The target is a bacterial HicB family antitoxin from a type II toxin-antitoxin system.

Target sequence: MKFEDYVATIEFDPEIDMFHGSVVNLSSPVTFYGKSVEELRQEFTQSIKTYLEVCQERGIEPEKPFSGRFNLRMTPECHRALALAAARHGKSLNAFALEVLESAIDDSEVAA

Starting minibinder sequence: SLEREILELMKEVIKLLGEKNREEMKRILKKFKYAVEARSETGIFIAIAFFRKFLKRVYQQDEEEAPSEEAMKILEKILALLNEVEAQR

A model of the two together, with the target as the first chain:
């Protein structure tokens, strides 16, 4: 479920017999609840608007959920192997890693 | 803790509310609980904002929908404790 640059996952909450929406990739939890798709979209929109209002009131810069940057932690051995593989393909570490990640993402979508 | 006391009062008032108000209060309870468990200051402020908006609507309800006097006392106590939580931050 999407609204502006925000994306939410939906799962059923049996404790209250409602669907639970959770906005992905924010450090602050933005959640919402509804019993139908229409109610979930309304609650999603309202929760994002309220998040933005709170940020403005508190002087907090609202987070963008997907910047295109993240940190990957790996073993020194894996790091060296990845760097060597990138060099063999005539690419920067970032460019080679991105190709691998995009391929894995495409394979995941096809296999699904 | 203030957060625990607020959660218990929210659970208590839910039992006293009519269906429409009860559903809204359940949503607010889940938002607040989730934010407390995540230790998120921003999440807590979001839940407080939703509670304040809910309470404003409650004050404008017709006699048929309006909470009982007992429920209103609990809602107003929740508001006072939420204001205290906000002031500590």
């Amino acid at each position: 479920m999407k609204f502006e640059d925000y994306v939410a996952t939906i799962e059923f909450d049996p404790e209250i017999d409602m669907f639970h929406g959770s906005v992905v990739n924010l450090s602050s939890p933005v959640t919402f609840y509804g019993k139908s798709v229409e109610e979930l979209r309304q609650e999603f929109t309202q929760s994002i608007k309220t998040y933005l209002e709170v940020c403005q009131e508190r002087g907090i810069e609202p987070e963008k959920p997907f910047s295109g940057r993240f940190n990957l932690r790996m073993t020194p051995e894996c790091h060296r192997a990845l760097a060597l593989a990138a060099a063999r393909h005539g690419k920067s570490l970032n460019a080679f890693a991105l190709e691998v990640l995009e391929s894995a993402i495409d394979d995941s979508e096809v296999a699904a | 803790s203030l957060e625990r006391e607020i959660l218990e009062l929210m659970k208590e008032v839910i039992k006293l509310l009519g269906e429409k108000n009860r559903e809204e209060m359940k949503r607010i309870l889940k938002k607040f609980k989730y934010a407390v468990e995540a230790r998120s200051e921003t999440g807590i402020f979001i839940a407080i904002a939703f509670f304040r908006k809910f309470l404003k609507r409650v004050y404008q309800q017709d006699e048929e929908e309006a909470p009982s006097e007992e429920a209103m006392k609990i809602l107003e106590k929740i508001l006072a404790l939420l204001n205290e939580v906000e002031a500590q931050r």

Nothing here has been measured in the laboratory: all structures and effects on binding are computed predictions.

Problem. Ile46, on helix 3 of the starting binder, rests against the target's Tyr51 and Val54. What does I46W do?

Solution. Predicted affinity falls sharply, and the mutant cannot be placed reliably on the target. There are no new contacts to inspect, but the indole may be too bulky for this spot. The starting design remains the running best.

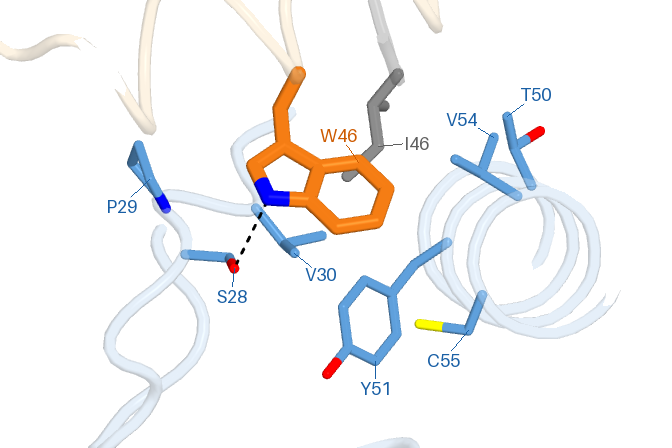
I46W near target Pro29, Tyr51 and Val54, with the old side chain in gray, the new one in orange and target residues in blue. The close-ups each come from a single predicted structure, whose polar contacts are dashed; the text goes by what most predictions agree on, which may be fewer bonds.

Problem. Arg27, on binder helix 2, lies against target Met18 and Tyr33 and forms salt bridges with Glu39 and Glu43. How does R27E fare?

Solution. It comes out behind in the prediction, with no dependable bound arrangement, and is dropped. Reversing the charge probably turns attraction to the target's glutamates into repulsion.

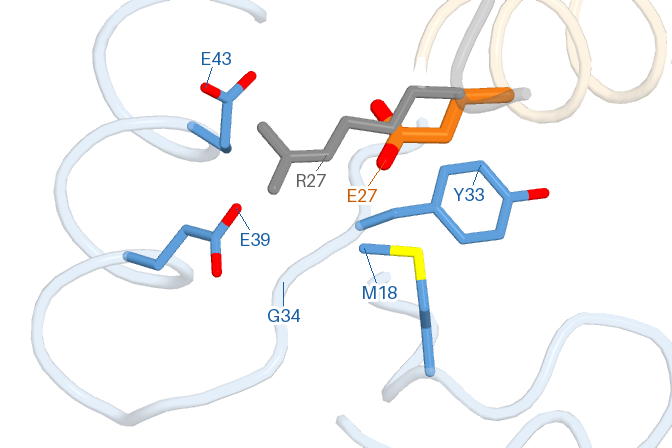
R27E beside target Met18, Tyr33, Glu39 and Glu43.

Problem. Binder Ala38 on helix 2 touches target Pro29, while binder Ala49 on helix 3 only grazes target Thr50 and Val54. What follows from A38Y+A49T?

Solution. Predicted affinity hardly moves, so neither mutation is kept. Binder Tyr38 still meets target Pro29, and binder Thr49 settles against target Thr50, which loses its hydrogen bond from binder Lys53. The added bulk seems to bring no net benefit.

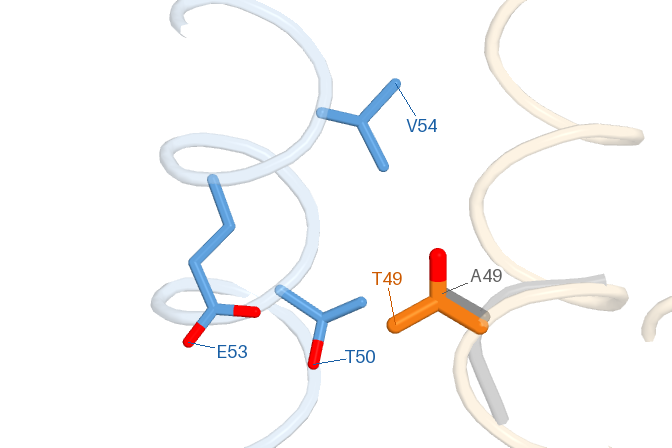
A49T with target Thr50, Glu53 and Val54.

Problem. On helix 3, binder Phe45 leans on target Val54 and Arg58, and binder Ile46 on target Tyr51 and Val54. What happens with F45E+I46S?

Solution. The pair is predicted to impair binding and is set aside. Binder Glu45 makes a salt bridge with target Arg58 but sits near the like-charged Glu57. Binder Ser46 scarcely reaches the target, and binder Thr42 shifts from target Ser28 and Tyr51 to Val54. Lost hydrophobic contact is a plausible cause, though the blame cannot be divided.

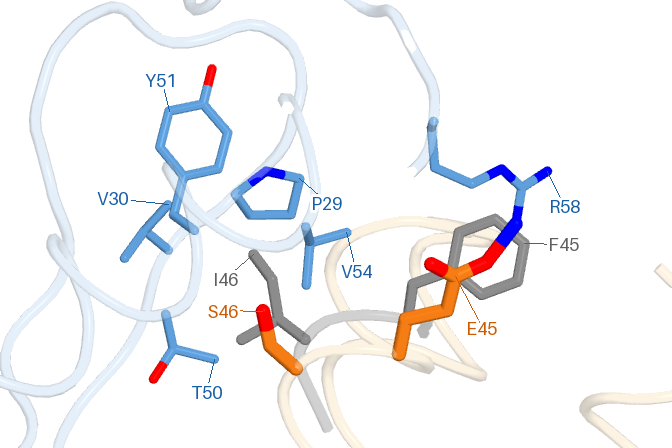
F45E+I46S facing target Tyr51, Val54 and Arg58.

Problem. Binder Glu23 on helix 2 touches target Met18 and pairs with Lys35; binder Arg27 contacts target Met18, Tyr33, Glu39 and Glu43. Where does E23Y+R27K land?

Solution. It comes out ahead in the prediction and becomes the running best. Binder Tyr23 lies against target Met18, Lys35 and Glu39, hydrogen bonding to the last. Binder Lys27 preserves the salt bridges to target Glu39 and Glu43. The ring's broader contact may explain the gain, even with binder Glu24 now near target Glu39, but this mutant isolates neither mutation.

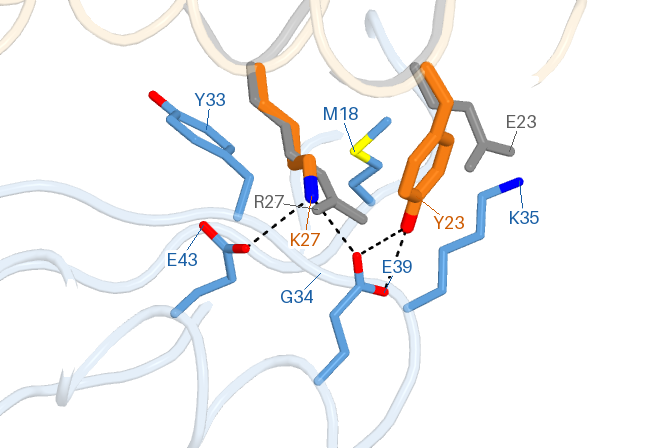
E23Y+R27K among target Met18, Tyr33, Lys35, Glu39 and Glu43.

Problem. Binder Lys27 touches target Met18 and Tyr33 and bridges to Glu39 and Glu43. On helix 3, binder Phe50 covers target Gln46, Ser47 and Thr50. What is the effect of K27F+F50Q?

Solution. Predicted affinity falls steeply, no trustworthy complex emerges, and both mutations are discarded. Phenylalanine cannot form salt bridges, and glutamine lacks a broad aromatic face, so either loss could be responsible.

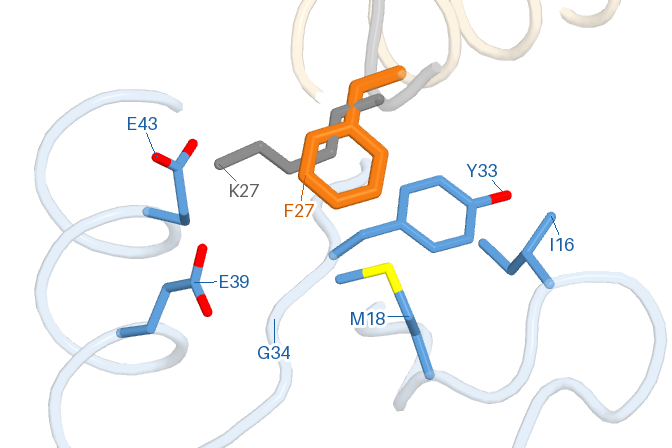
K27F near target Met18, Tyr33, Glu39 and Glu43.

Problem. Binder Lys30 on helix 2 pairs with target Asp13 and Glu15 and lies along Ile16 and Tyr33. Binder Ile46 sits by target Tyr51 and Val54. How does K30F+I46Y compare?

Solution. This mutant comes out behind in the prediction, leaving the running best unchanged. Binder Phe30 keeps the packing but gives up the salt bridges. Binder Tyr46 reaches target Val30, Thr50 and Tyr51 and hydrogen bonds to Ser47 and the Thr31 backbone. Meanwhile binder Lys31 loses its bond to target Ser47, and binder Tyr34 leaves target Pro29 and Thr31. The larger ring at 46 may be displacing its neighbours, though its effect is not isolated.

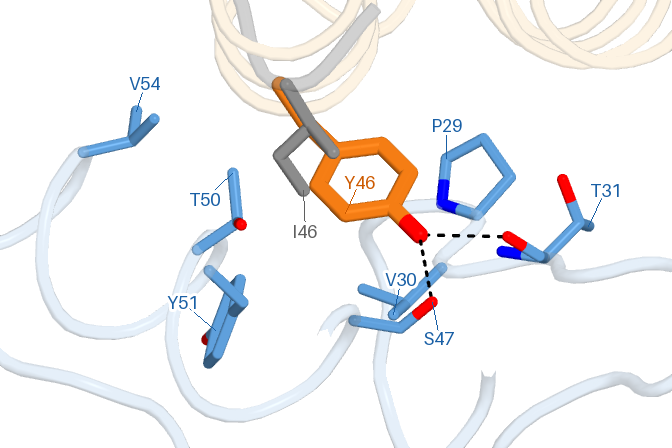
I46Y with target Val30, Thr31, Ser47, Thr50 and Tyr51.

Problem. Binder Lys27 runs past target Met18 and Tyr33 to reach Glu39 and Glu43. What does K27S do by itself?

Solution. It is predicted to impair binding severely, so lysine stays. Binder Ser27 touches only target Tyr33, and binder Tyr34 loses contact with target His20. The likely cost is the salt bridges, which a short, neutral side chain cannot supply.

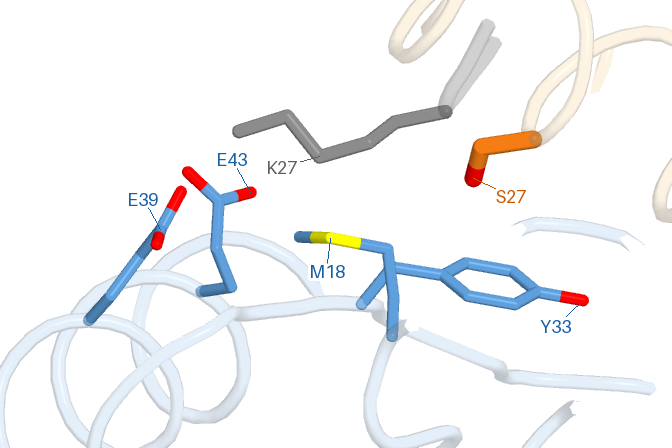
K27S opposite target Met18, Tyr33, Glu39 and Glu43.

Problem. Binder Lys53 on helix 3 hydrogen bonds to target Thr50 and forms a salt bridge with target Glu53. What comes of K53R?

Solution. Predicted affinity rises, and K53R joins the running best. Binder Arg53 keeps the hydrogen bond and also presses against target Thr50, although the salt bridge is not seen in this particular structure. Arginine's longer side chain and flat end may cover the target helix better.

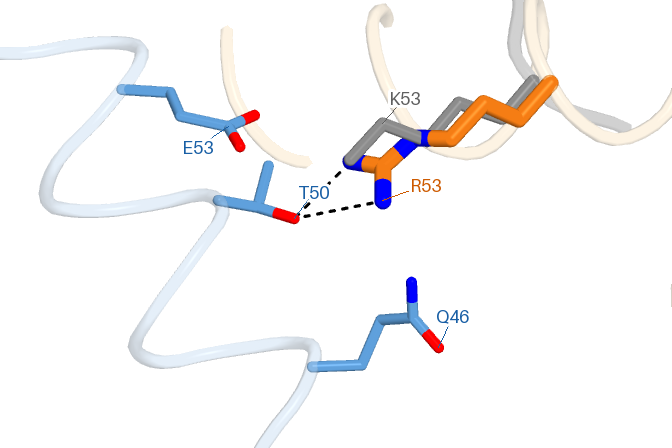
K53R beside target Gln46, Thr50 and Glu53.

Problem. Binder Lys30 has salt bridges to target Asp13 and Glu15 and contacts Ile16 and Tyr33. What does the charge reversal K30E bring?

Solution. It is predicted to improve binding and is carried forward. Binder Glu30 stays against target Ile16 and Tyr33 and gains a backbone hydrogen bond to Tyr33. The salt bridges disappear, and binder Lys27 leaves target Met18. Those bridges appear dispensable, but the contacts do not fully explain the gain.

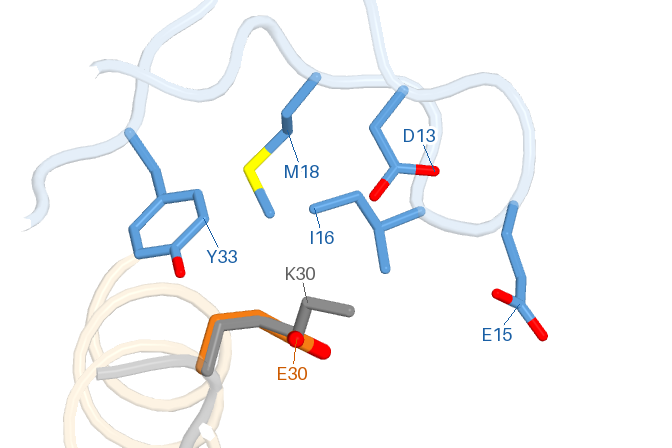
K30E near target Asp13, Glu15, Ile16 and Tyr33.

Problem. Binder Tyr23 lies across target Met18, Lys35 and Glu39, with hydrogen bonds to Glu39 and the Lys35 backbone. How does Y23D fare?

Solution. Predicted affinity falls, and tyrosine is retained. Binder Asp23 offers just a salt bridge to target Lys35. Binder Lys27 regains target Met18, while binder Glu30 loses its backbone bond. A charge pair apparently cannot replace tyrosine's packing and hydrogen bonds.

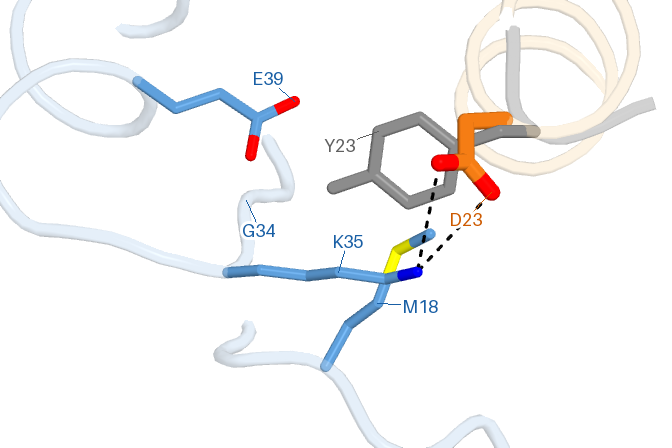
Y23D with target Met18, Lys35 and Glu39.

Problem. Binder Lys27 now rests on target Tyr33 while pairing with Glu39 and Glu43. What happens with K27N?

Solution. The mutant comes out far behind in the prediction and is dropped. Binder Asn27 only brushes the target, and new contacts from binder Lys26 to target Ile16 and Met18 do not compensate. As with serine, polarity seems insufficient without reach and positive charge.

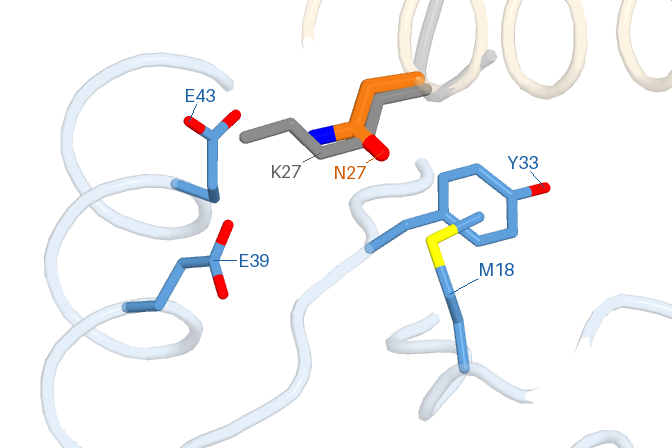
K27N facing target Met18, Tyr33, Glu39 and Glu43.

Problem. Binder Tyr23 touches target Met18 and Lys35 as well as the acidic Glu39. What does Y23R do there?

Solution. Arginine is predicted to impair binding and is not adopted. Binder Arg23 forms a salt bridge with target Glu39 but loses the ring's packing. With either charge trailing tyrosine, a close fit probably matters more here than an ion pair.

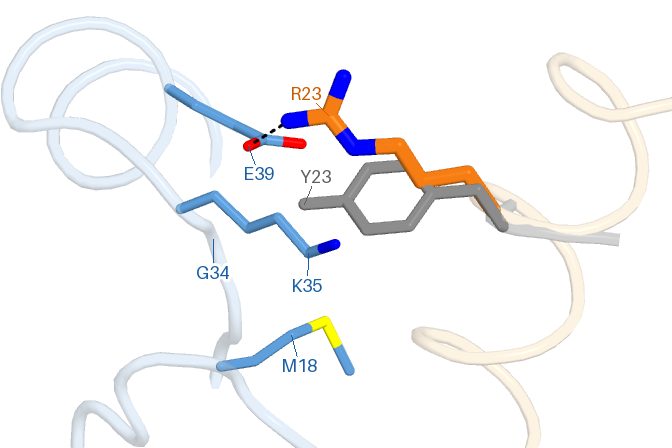
Y23R beside target Met18, Lys35 and Glu39.

Problem. Binder Leu29 on helix 2 makes no consistent contact with the target. What is the effect of L29W?

Solution. The prediction is essentially level, and leucine stays. Binder Trp29 finds no lasting contact either, presumably because this position lies outside the interface.

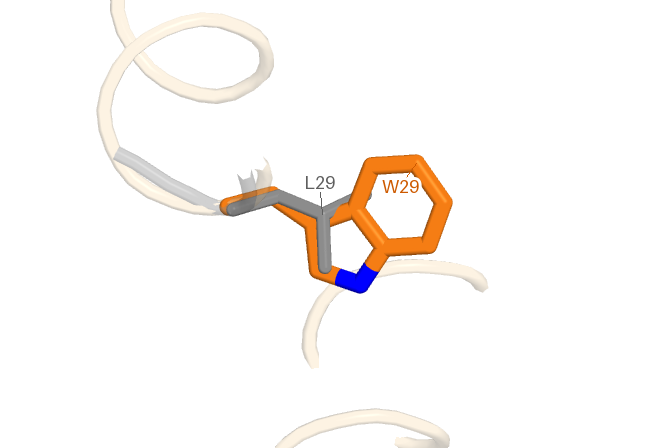
L29W, with no target residue close enough to be drawn.

Problem. Binder Tyr34 on helix 2 sits against target His20, Pro29 and Thr31. Where does Y34V land?

Solution. Predicted affinity is about the same, so the running best stands. Binder Val34 retains only target Pro29, binder Glu30 loses its backbone bond, and binder Lys27 regains target Met18. The lost contacts may be worth little, or the regained one may offset them.

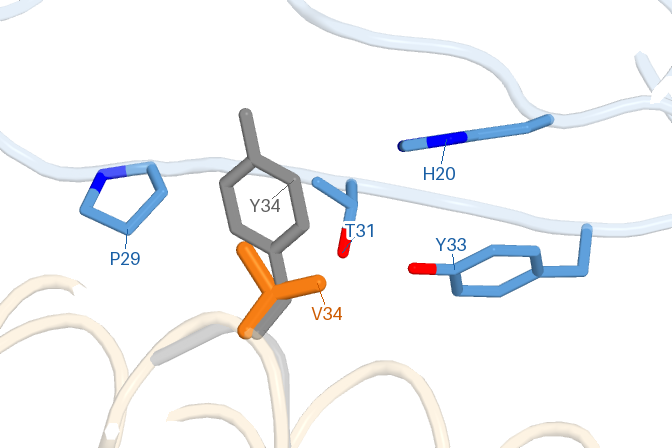
Y34V near target His20, Pro29 and Thr31.

Problem. Binder Tyr23 contacts target Met18, Lys35 and Glu39, and binder Tyr34 contacts target His20, Pro29 and Thr31. What does Y23D+Y34V give?

Solution. The combination comes out behind in the prediction and is set aside. Binder Asp23 touches target Met18 and pairs with Lys35 but misses Glu39, while binder Val34 holds only target Pro29. The single mutants point to Y23D as the likely cause.

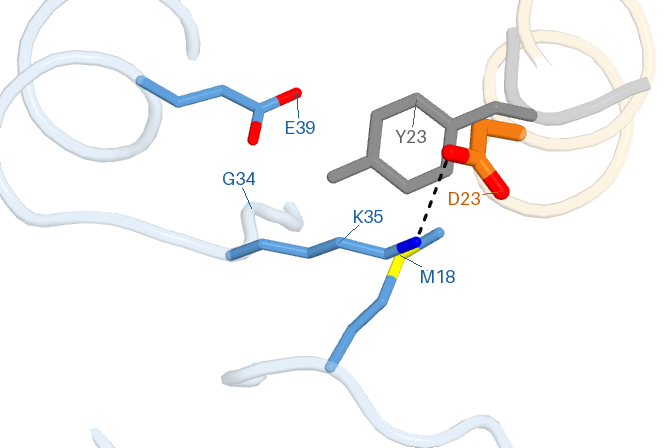
Y23D in the double mutant, with target Met18, Lys35 and Glu39.

Problem. Binder Glu30 lies along target Ile16 and Tyr33, and binder Tyr23 along target Met18, Lys35 and Glu39. How does Y23D+E30K compare?

Solution. Predicted affinity falls, and neither mutation is kept. Binder Lys30 recovers its salt bridges to target Asp13 and Glu15, and binder Asp23 touches target Met18 and bridges to Lys35. Earlier comparisons disfavor each of these residues, which suggests that extra salt bridges need not make a better interface.

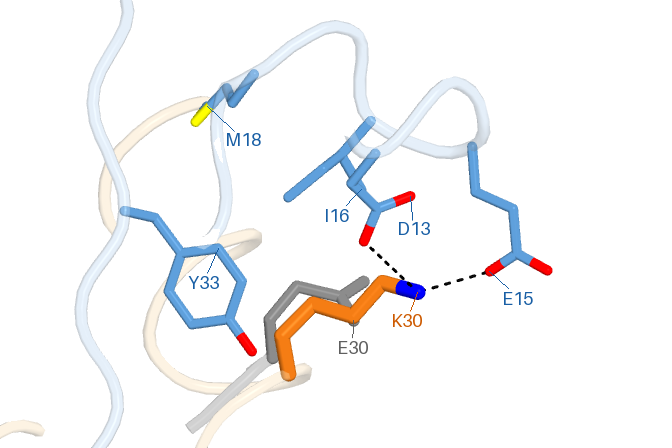
E30K among target Asp13, Glu15, Ile16 and Tyr33.

Problem. Binder Phe45 leans on target Val54 and Arg58. What follows from F45L?

Solution. Predicted binding is little changed, and phenylalanine remains. Binder Leu45 reaches the same target residues, so a hydrophobic side chain seems to suffice without being aromatic.

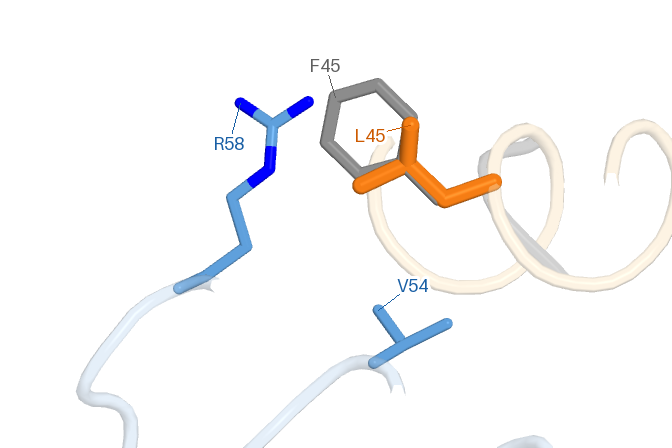
F45L against target Val54 and Arg58.

Problem. Binder Ala49 just skims target Thr50. What does A49S do?

Solution. It comes out roughly even in the prediction and is not carried forward. Binder Ser49 remains at the fringe of target Thr50. Binder Arg53 loses its packing against that threonine and the salt bridge to target Glu53 that it makes in the running best, so the contacts do not readily explain the even result.

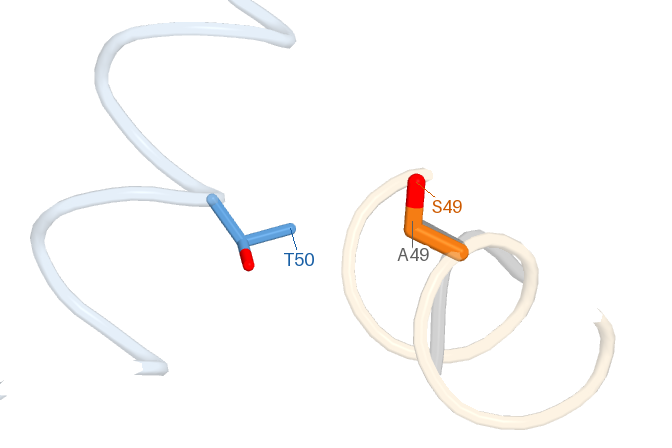
A49S beside target Thr50.

The overall best design carries E23Y+R27K+K30E+K53R. It comes out far ahead of the start in the prediction, and its interface is modelled with confidence.

Final sequence: SLEREILELMKEVIKLLGEKNRYEMKKILEKFKYAVEARSETGIFIAIAFFRRFLKRVYQQDEEEAPSEEAMKILEKILALLNEVEAQR

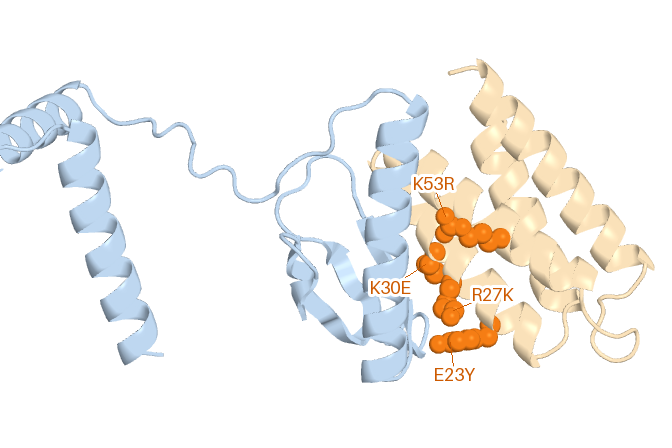
The whole final complex, with the target in pale blue, the binder in pale orange and side chains that differ from the start as orange spheres.

On binder helix 2, the predictions favor a long, positively charged side chain at 27 that reaches target Glu39 and Glu43. Lysine and arginine both make those salt bridges, while acidic or short neutral residues fare poorly. At binder position 23 they favor tyrosine over aspartate or arginine, probably for its packing on target Met18, Lys35 and Glu39 and its hydrogen bonds. At binder position 30 they prefer glutamate to lysine, despite the acidic target residues nearby.

On helix 3, the predictions favor arginine at 53 against target Thr50 and accept phenylalanine or leucine at 45 against target Val54 and Arg58. Binder Ile46 is best kept and tryptophan avoided there. Serine or tyrosine at 46, glutamate at 45 and glutamine in place of binder Phe50 are also suspect, though each appears only alongside another mutation. The substitutions tried at binder positions 29, 34, 38 and 49 leave predicted affinity about where it is.